Interviewer: The target is a YybH family protein from Endozoicomonas atrinae: MSEPDVARSMVNLHFSQIAASYKNKNIKELISHYTEDIDLLFWNDIGRPITNRQELALWYEELFSQNDVVSISFQINQVYRCEDVLATASQWKITLKRPDDDSPLEELSLRTTHIFKRQNSNHWLICHLHASPVPSVST

The starting minibinder is: MSERDEREFRAVLAKVKRAVEETGSPSPRHAYAILLEAAPSPKGMRKAVRLMQFVYGPGIVTP

Backbone model:
Amino acid sequence: MSEPDVARSMVNLHFSQIAASYKNKNIKELISHYTEDIDLLFWNDIGRPITNRQELALWYEELFSQNDVVSISFQINQVYRCEDVLATASQWKITLKRPDDDSPLEELSLRTTHIFKRQNSNHWLICHLHASPVPSVST
Amino acid sequence: MSERDEREFRAVLAKVKRAVEETGSPSPRHAYAILLEAAPSPKGMRKAVRLMQFVYGPGIVTP
Repeated sequence: MSEPDVARSMVNLHFSQIAASYKNKNIKELISHYTEDIDLLFWNDIGRPITNRQELALWYEELFSQNDVVSISFQINQVYRCEDVLATASQWKITLKRPDDDSPLEELSLRTTHIFKRQNSNHWLICHLHASPVPSVST
Repeated sequence: MSERDEREFRAVLAKVKRAVEETGSPSPRHAYAILLEAAPSPKGMRKAVRLMQFVYGPGIVTP
């Protein structure tokens, strides 16, 4: 398998596990995909950047208190690798509902950039995440 | 639309509008446009609120 195929497969494995963890609300698994210190950069002046696993865990706790993830999928658009750093662009589609039984489903789309940094071996962790909304197409 | 949904939309809209007014930055302006386009539709408004939670954080729905 070529080096680009290996990088794409590694990203795909991470994202598949993250997707499953969203559905199971497995916060411990979710934060384990990130480096201890996370350089999350949001260029928006609304939200605060998340800079470590503990802050990320609290973020997920609040998110899951208000949302059940019914389905989630991704498409990896690009993977760029230079030595121990890998950048990837992806699109995510998420279907949510409130934890209430009668709550309607809401479908979301996001565009994301992740930066992975190689650890001591063939282990890669996310050190940066930026997401932006994709406007809904009227239906 | 429920009182909870309406309250959340108003809270998100107010925060985004304030960020536009205080900064003029592209991300708050884009978020503001999304919210305004959603506004007459209850489904659109709920969807926009959830989207803003994932982009800016789940706390955006509180005053």

Every structure and outcome here is a computed prediction, unconfirmed by experiment.

Does the binder variant R4A+Y56H+P58E+I60L gain or lose affinity compared with the start?

Designer: It loses predicted affinity. Originally, binder Arg4 pairs with target Asp100, Tyr56 and Ile60 rest against target Ile46, and Pro58 meets target Trp59, Glu62 and Leu63. A glutamate near Glu62 might be repelled, but the variant has no reliable pose, and no single edit can be blamed.

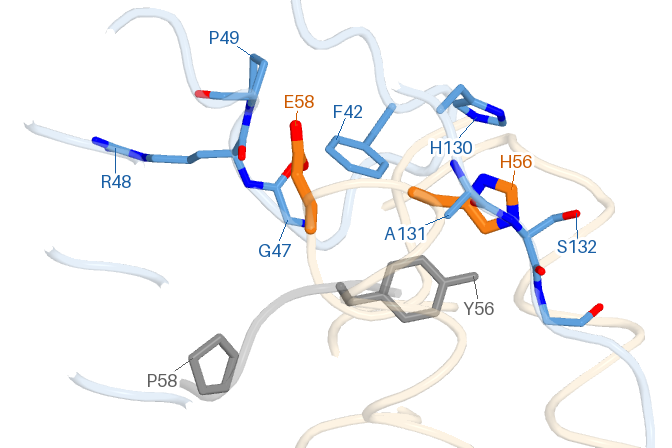
Y56H and P58E overlaid on the earlier pose near target Arg48 and Pro133, with old side chains gray, new ones orange and target residues blue. Dashes in these pictures mark polar contacts in a single prediction; a bond that most other predictions lack is treated as absent in the text.

Interviewer: What's the binding outcome of H30F+K47R+F54M+G59E?

Designer: A predicted improvement, making this the running best. Phe30 packs against target Pro133 and Pro135, which histidine only grazed, and Glu59 forms a salt bridge with target Arg48. Arg47 keeps a hydrogen bond to target Ser136, while Met54 occupies the target's leucine-rich patch. Aromatic rings suit proline surfaces, though the credit can't be divided.

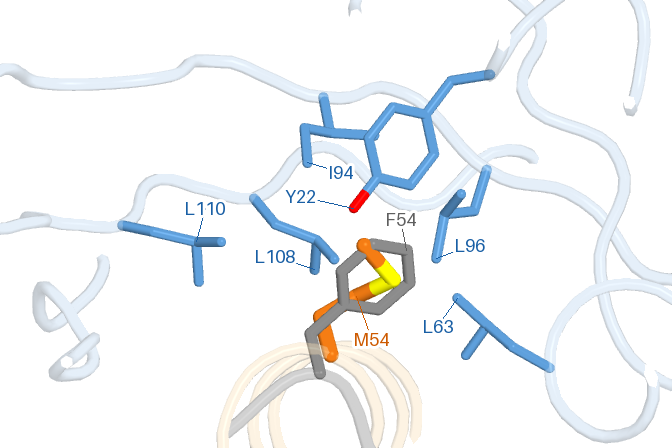
F54M among target Tyr22, Leu63, Ile94, Leu96, Leu108 and Leu110.

Interviewer: Would L51Q+Q53W bind more weakly than the running best, or more strongly?

Designer: Far more weakly, the prediction says, with no dependable pose. Leu51 normally covers target Leu108 and Pro133, and Gln53 hydrogen-bonds to target Gln66 and Asn67. Making the greasy contact polar and the polar one bulky plausibly suits neither site.

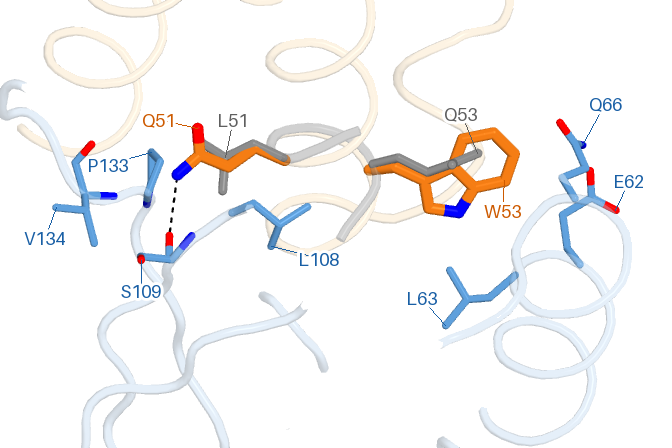
L51Q and Q53W near target Gln66, Leu108 and Pro133.

Interviewer: True or false: S27E+T62N would outperform the running best.

Designer: True, as modelled, and both edits carry forward. Binder position 27 trades a hydrogen bond to target Asp45 for one to His130, perhaps through glutamate's longer reach. Asn62 hydrogen-bonds to target Glu62, whereas threonine had no stable partner. Either edit could be responsible.

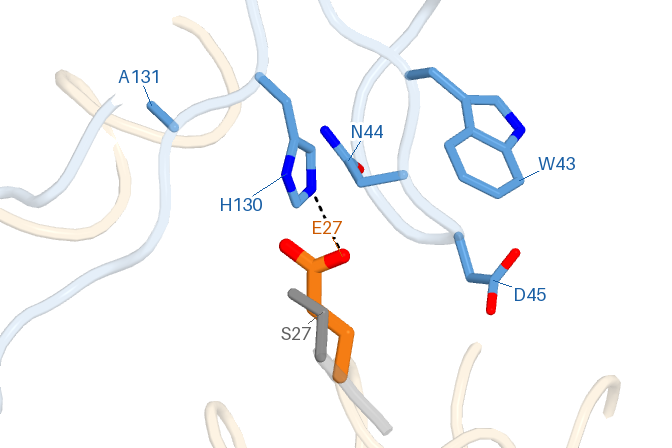
S27E near target Asn44, Asp45 and His130.

Interviewer: What does R47H+P58G do to binding?

Designer: It greatly weakens predicted binding, leaving the placement uncertain. Histidine may not reach the backbone of target Glu107 as Arg47 does. Glycine, meanwhile, removes the rigid ring that Pro58 sets against target Trp59 and Leu63.

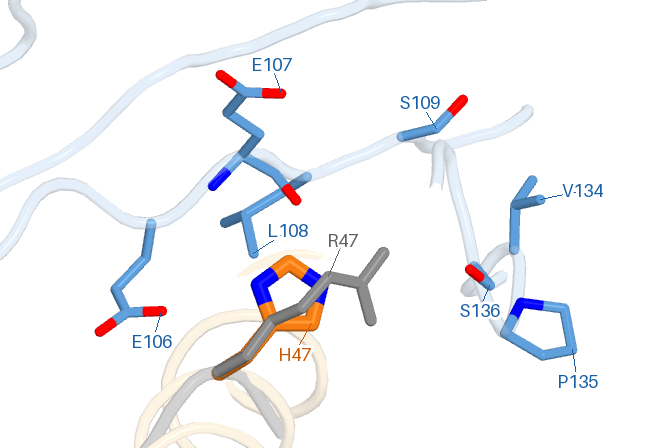
R47H overlaid on the earlier pose near target Glu107 and Ser136.

Interviewer: Does Q53K gain or lose affinity?

Designer: It loses a great deal of computed affinity, and no convincing pose emerges. Glutamine can both donate and accept hydrogen bonds with target Gln66 and Asn67. Lysine only donates and adds a charge, which may spoil the match.

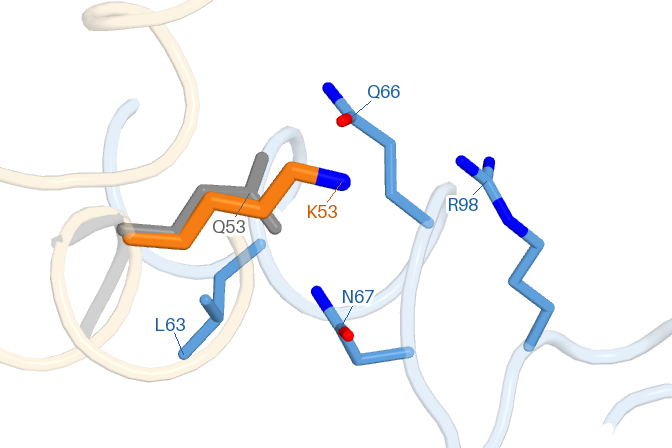
Q53K overlaid on the earlier pose near target Gln66, Asn67 and Arg98.

Interviewer: What's the outcome of F30V+R47F+Q53S+P58K?

Designer: A large reduction in predicted binding. The replaced residues touch target Pro133 and Pro135, the Glu107 backbone, Gln66 and Asn67, and Trp59. With no trustworthy new pose, their contributions can't be separated.

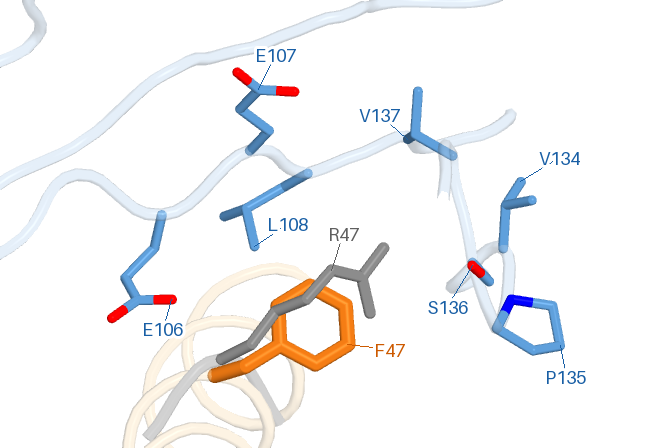
R47F overlaid on the earlier pose near target Glu107, Leu108 and Ser136.

Interviewer: Would E27M+V61I bind more weakly or more strongly?

Designer: Much more weakly, by prediction. Met27 leans on target Asn44 instead of hydrogen-bonding to His130, and Ile61 gains packing on target Gln66. Binder Lys43 also loses its salt bridge to target Glu106. The added packing apparently can't replace those polar links.

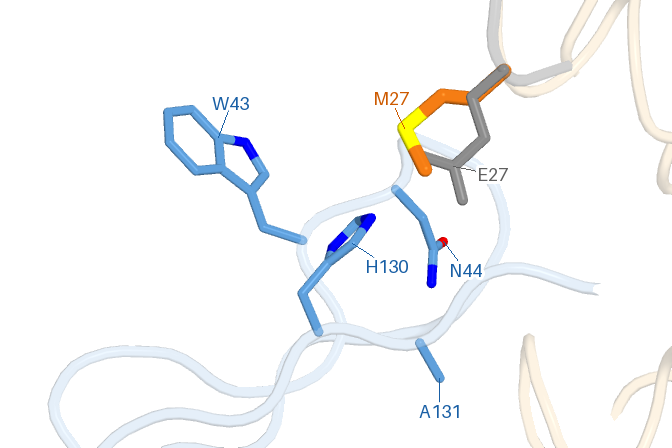
E27M near target Trp43, Asn44 and His130.

Interviewer: True or false: D5N+I34V+K43H+R50I would outperform the running best.

Designer: False, it is expected to underperform badly. Asn5 and His43 reduce salt bridges with target Arg98 and Glu106 to hydrogen bonds. The shorter Val34 leaves target Pro133 and Pro135, and Ile50 still packs but drops the hydrogen bond to target Asn67. Binder Arg46 loses its Glu106 pairing too, so poorer charge matching may contribute.

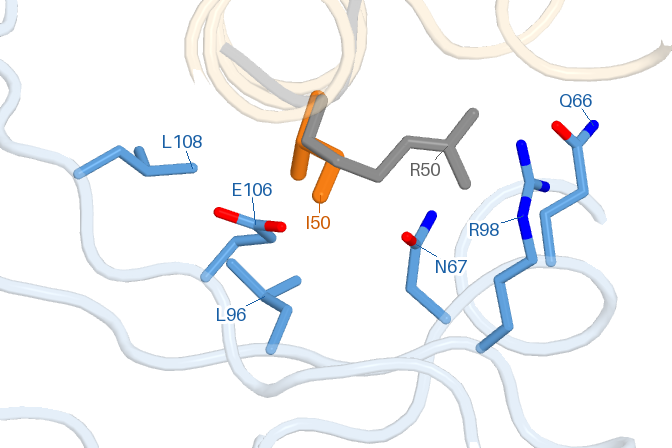
R50I near target Asn67, Leu96, Glu106 and Leu108.

Interviewer: What does E8R do to binding?

Designer: It sharply weakens modelled binding, with no settled pose. Glu8 forms a salt bridge with target Arg98, so reversing its charge probably turns attraction into repulsion.

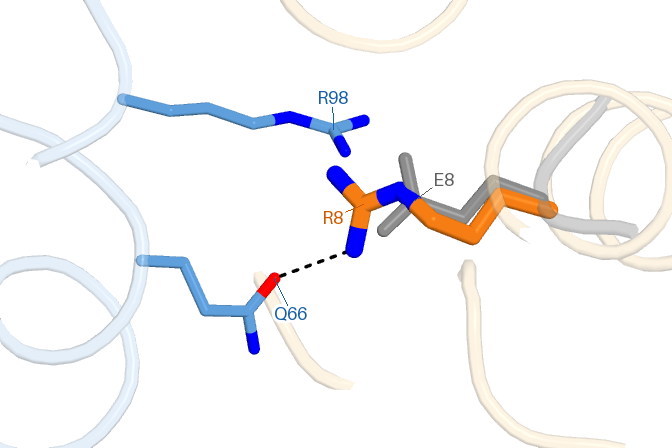
E8R near target Gln66 and Arg98.

Interviewer: Does E27Y+Q53L gain or lose affinity?

Designer: It loses heavily in the prediction, and its position is unclear. Leucine can't make Gln53's hydrogen bonds to target Gln66 and Asn67, and tyrosine may fit poorly where Glu27 meets target His130.

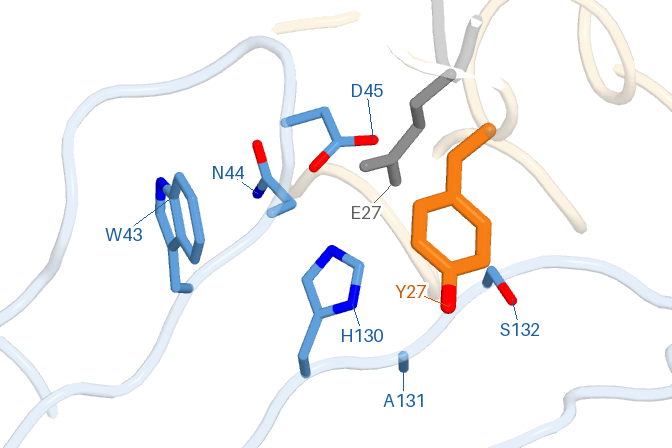
E27Y near target Asn44, Asp45 and His130.

Interviewer: What's the binding outcome of A31R+M54I?

Designer: A steep predicted reduction, without a credible pose. Branched isoleucine may fit the target's leucines less well than flexible Met54. Alternatively, arginine may crowd the spot where Ala31 just brushes target Ile46.

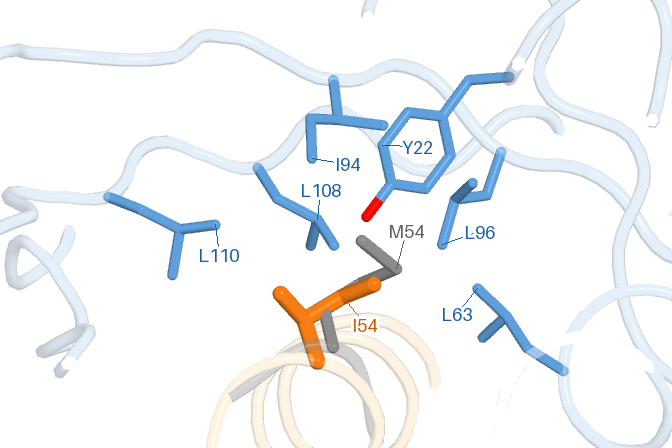
M54I among target Leu63, Leu96, Leu108 and Leu110.

Interviewer: Would E8K bind more weakly or more strongly?

Designer: Far more weakly, as computed. Lys8 finds no lasting partner, the binder shifts, and its Arg4 loses contact with target Arg98 and Asp100. Both positive replacements fare badly, suggesting that Arg98 needs an acidic partner here.

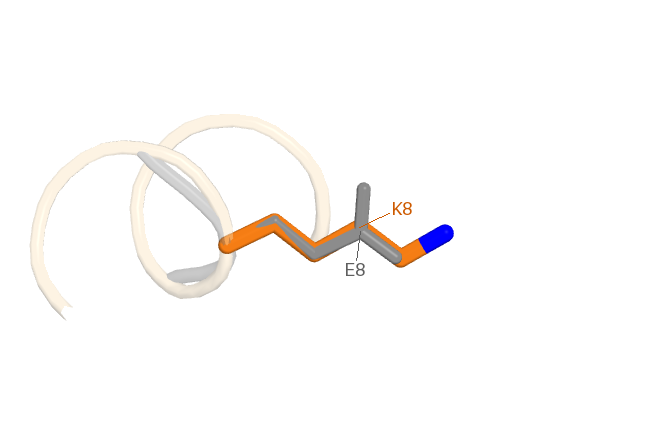
E8K with the old binder overlaid on the new pose and no target residue close enough to draw.

Interviewer: True or false: Q53R would outperform the running best.

Designer: False, it is predicted to fall far short and can't be placed reliably. Like lysine, arginine is longer than glutamine and positive, and it probably can't reproduce the amide pairing with target Gln66 and Asn67.

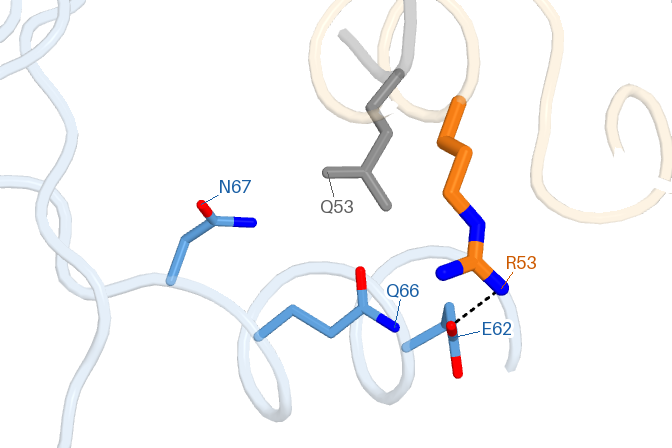
Q53R near target Glu62, Gln66 and Asn67.

Interviewer: What does V55A do to binding?

Designer: It strengthens predicted binding and joins the running best. Valine touches target Ala131, Ser132 and Pro133, while alanine keeps only Pro133. However, binder Leu51 now reaches target Leu110, Arg50 reaches target Leu96, and Arg47 regains target Ser136. Some other contacts go, but the smaller side chain may let this helix seat better.

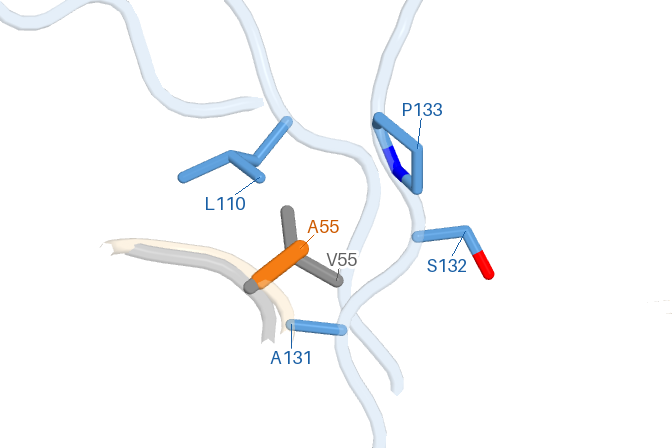
V55A near target Leu110, Ala131, Ser132 and Pro133.

Interviewer: Does D5E+P28W gain or lose affinity?

Designer: It loses much of its modelled affinity, with the pose unresolved. Tryptophan may be too large where Pro28 meets target Asp45 and Ile46. Glu5 keeps the charge that pairs with target Arg98, though its extra length could also matter.

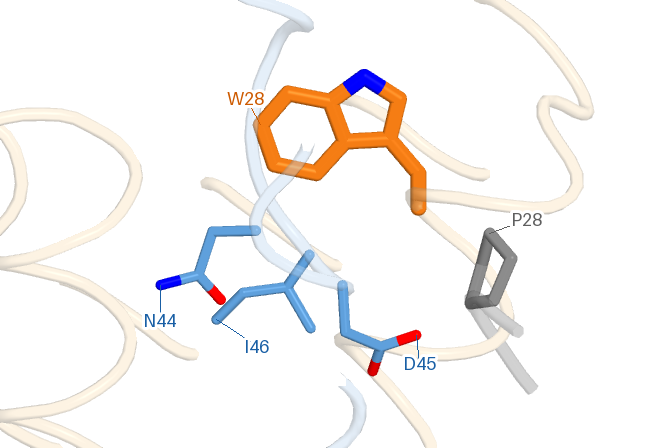
P28W near target Asn44, Asp45 and Ile46.

Interviewer: What's the outcome of R4W+A19H+K43N+R50H?

Designer: A major drop in expected binding. The edits remove the charges pairing Arg4 with target Asp101 and Lys43 with target Glu106, along with Arg50's long chain across target Leu96 and Leu108. Ala19 has only glancing contacts. The new arrangement is too uncertain to single out a cause.

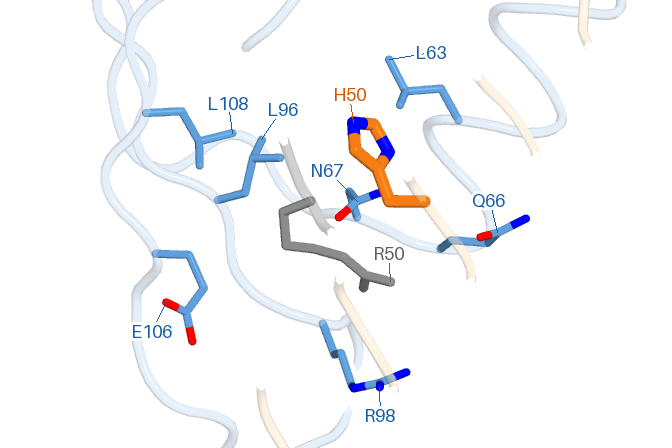
R50H overlaid on the earlier pose near target Leu96, Glu106 and Leu108.

Interviewer: Would R4K+D5E+R47K+E59R bind more weakly or more strongly?

Designer: Much more weakly in the prediction, with no clear pose. The first three edits preserve charge, and Arg59 should relieve Glu59's repulsion from target Glu62, so the contacts don't readily explain it. Side-chain shape may matter near target Arg98, Asp101 and Ser136.

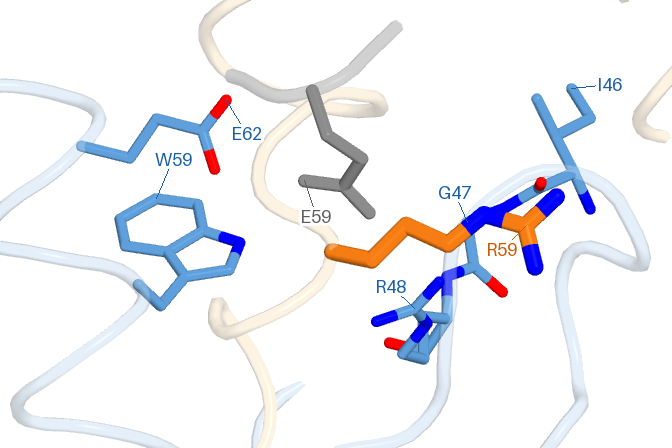
E59R overlaid on the earlier pose near target Arg48, Trp59 and Glu62.

Interviewer: True or false: P28A+P40A would outperform the running best.

Designer: False, the two are predicted to roughly tie, so neither edit is kept. Ala28 merely skims target Ile46, where proline packs against it and Asp45, but binder Val16 picks up Ile46, perhaps compensating. Binder position 40 has no consistent contact either way.

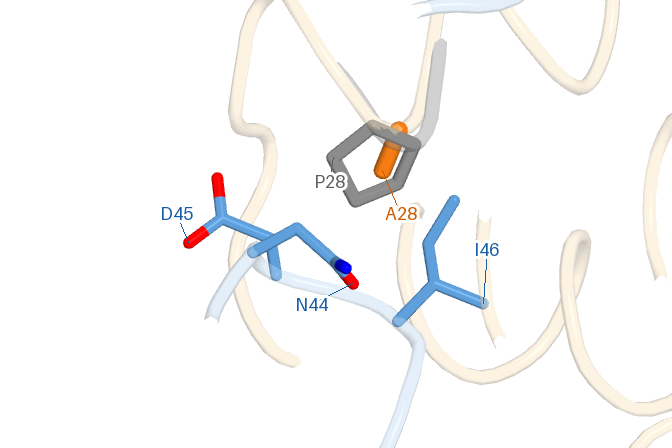
P28A near target Asn44, Asp45 and Ile46.

Interviewer: Which design is best overall?

Designer: The one carrying S27E+H30F+K47R+F54M+V55A+G59E+T62N. Its predicted binding is far better than the start's, and its interface is confidently modelled.

Its sequence is: MSERDEREFRAVLAKVKRAVEETGSPEPRFAYAILLEAAPSPKGMRRAVRLMQMAYGPEIVNP

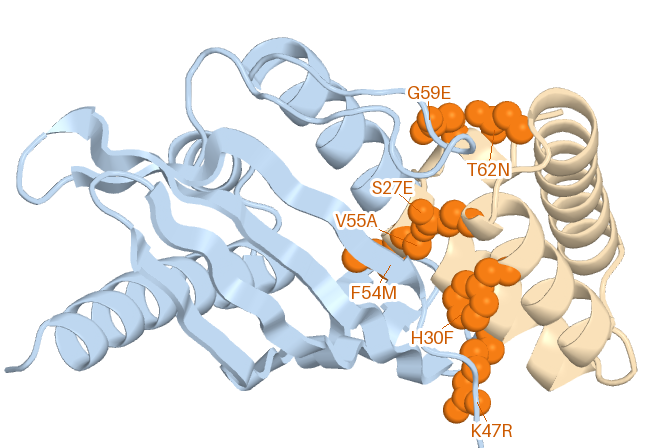
The final complex, with the target pale blue, the binder pale orange and side chains that differ from the start as orange spheres.

Interviewer: What does this target want from a binder?

Designer: The predictions favor a hydrophobic center on the binder's third helix, with Leu51 and Met54 against the target's leucines and a small alanine at 55. Nearby, they favor nonpolar Phe30 and Ile34 over target Pro133 and Pro135, Tyr56 against target Ile46, and Pro58 against target Trp59.

Around that center they favor matched polar partners. The clearest are a neutral amide at binder position 53 for target Gln66 and Asn67, and an acid at position 8 for target Arg98. Combined edits also suggest keeping Asp5 for Arg98, Glu27 for target His130, Lys43 for target Glu106 and Arg47 near target Ser136.

They disfavor positive charge at binder positions 8 and 53. Less certainly, since those edits come in groups, they argue against bulk at 28, a polar residue at 51 and replacing Pro58.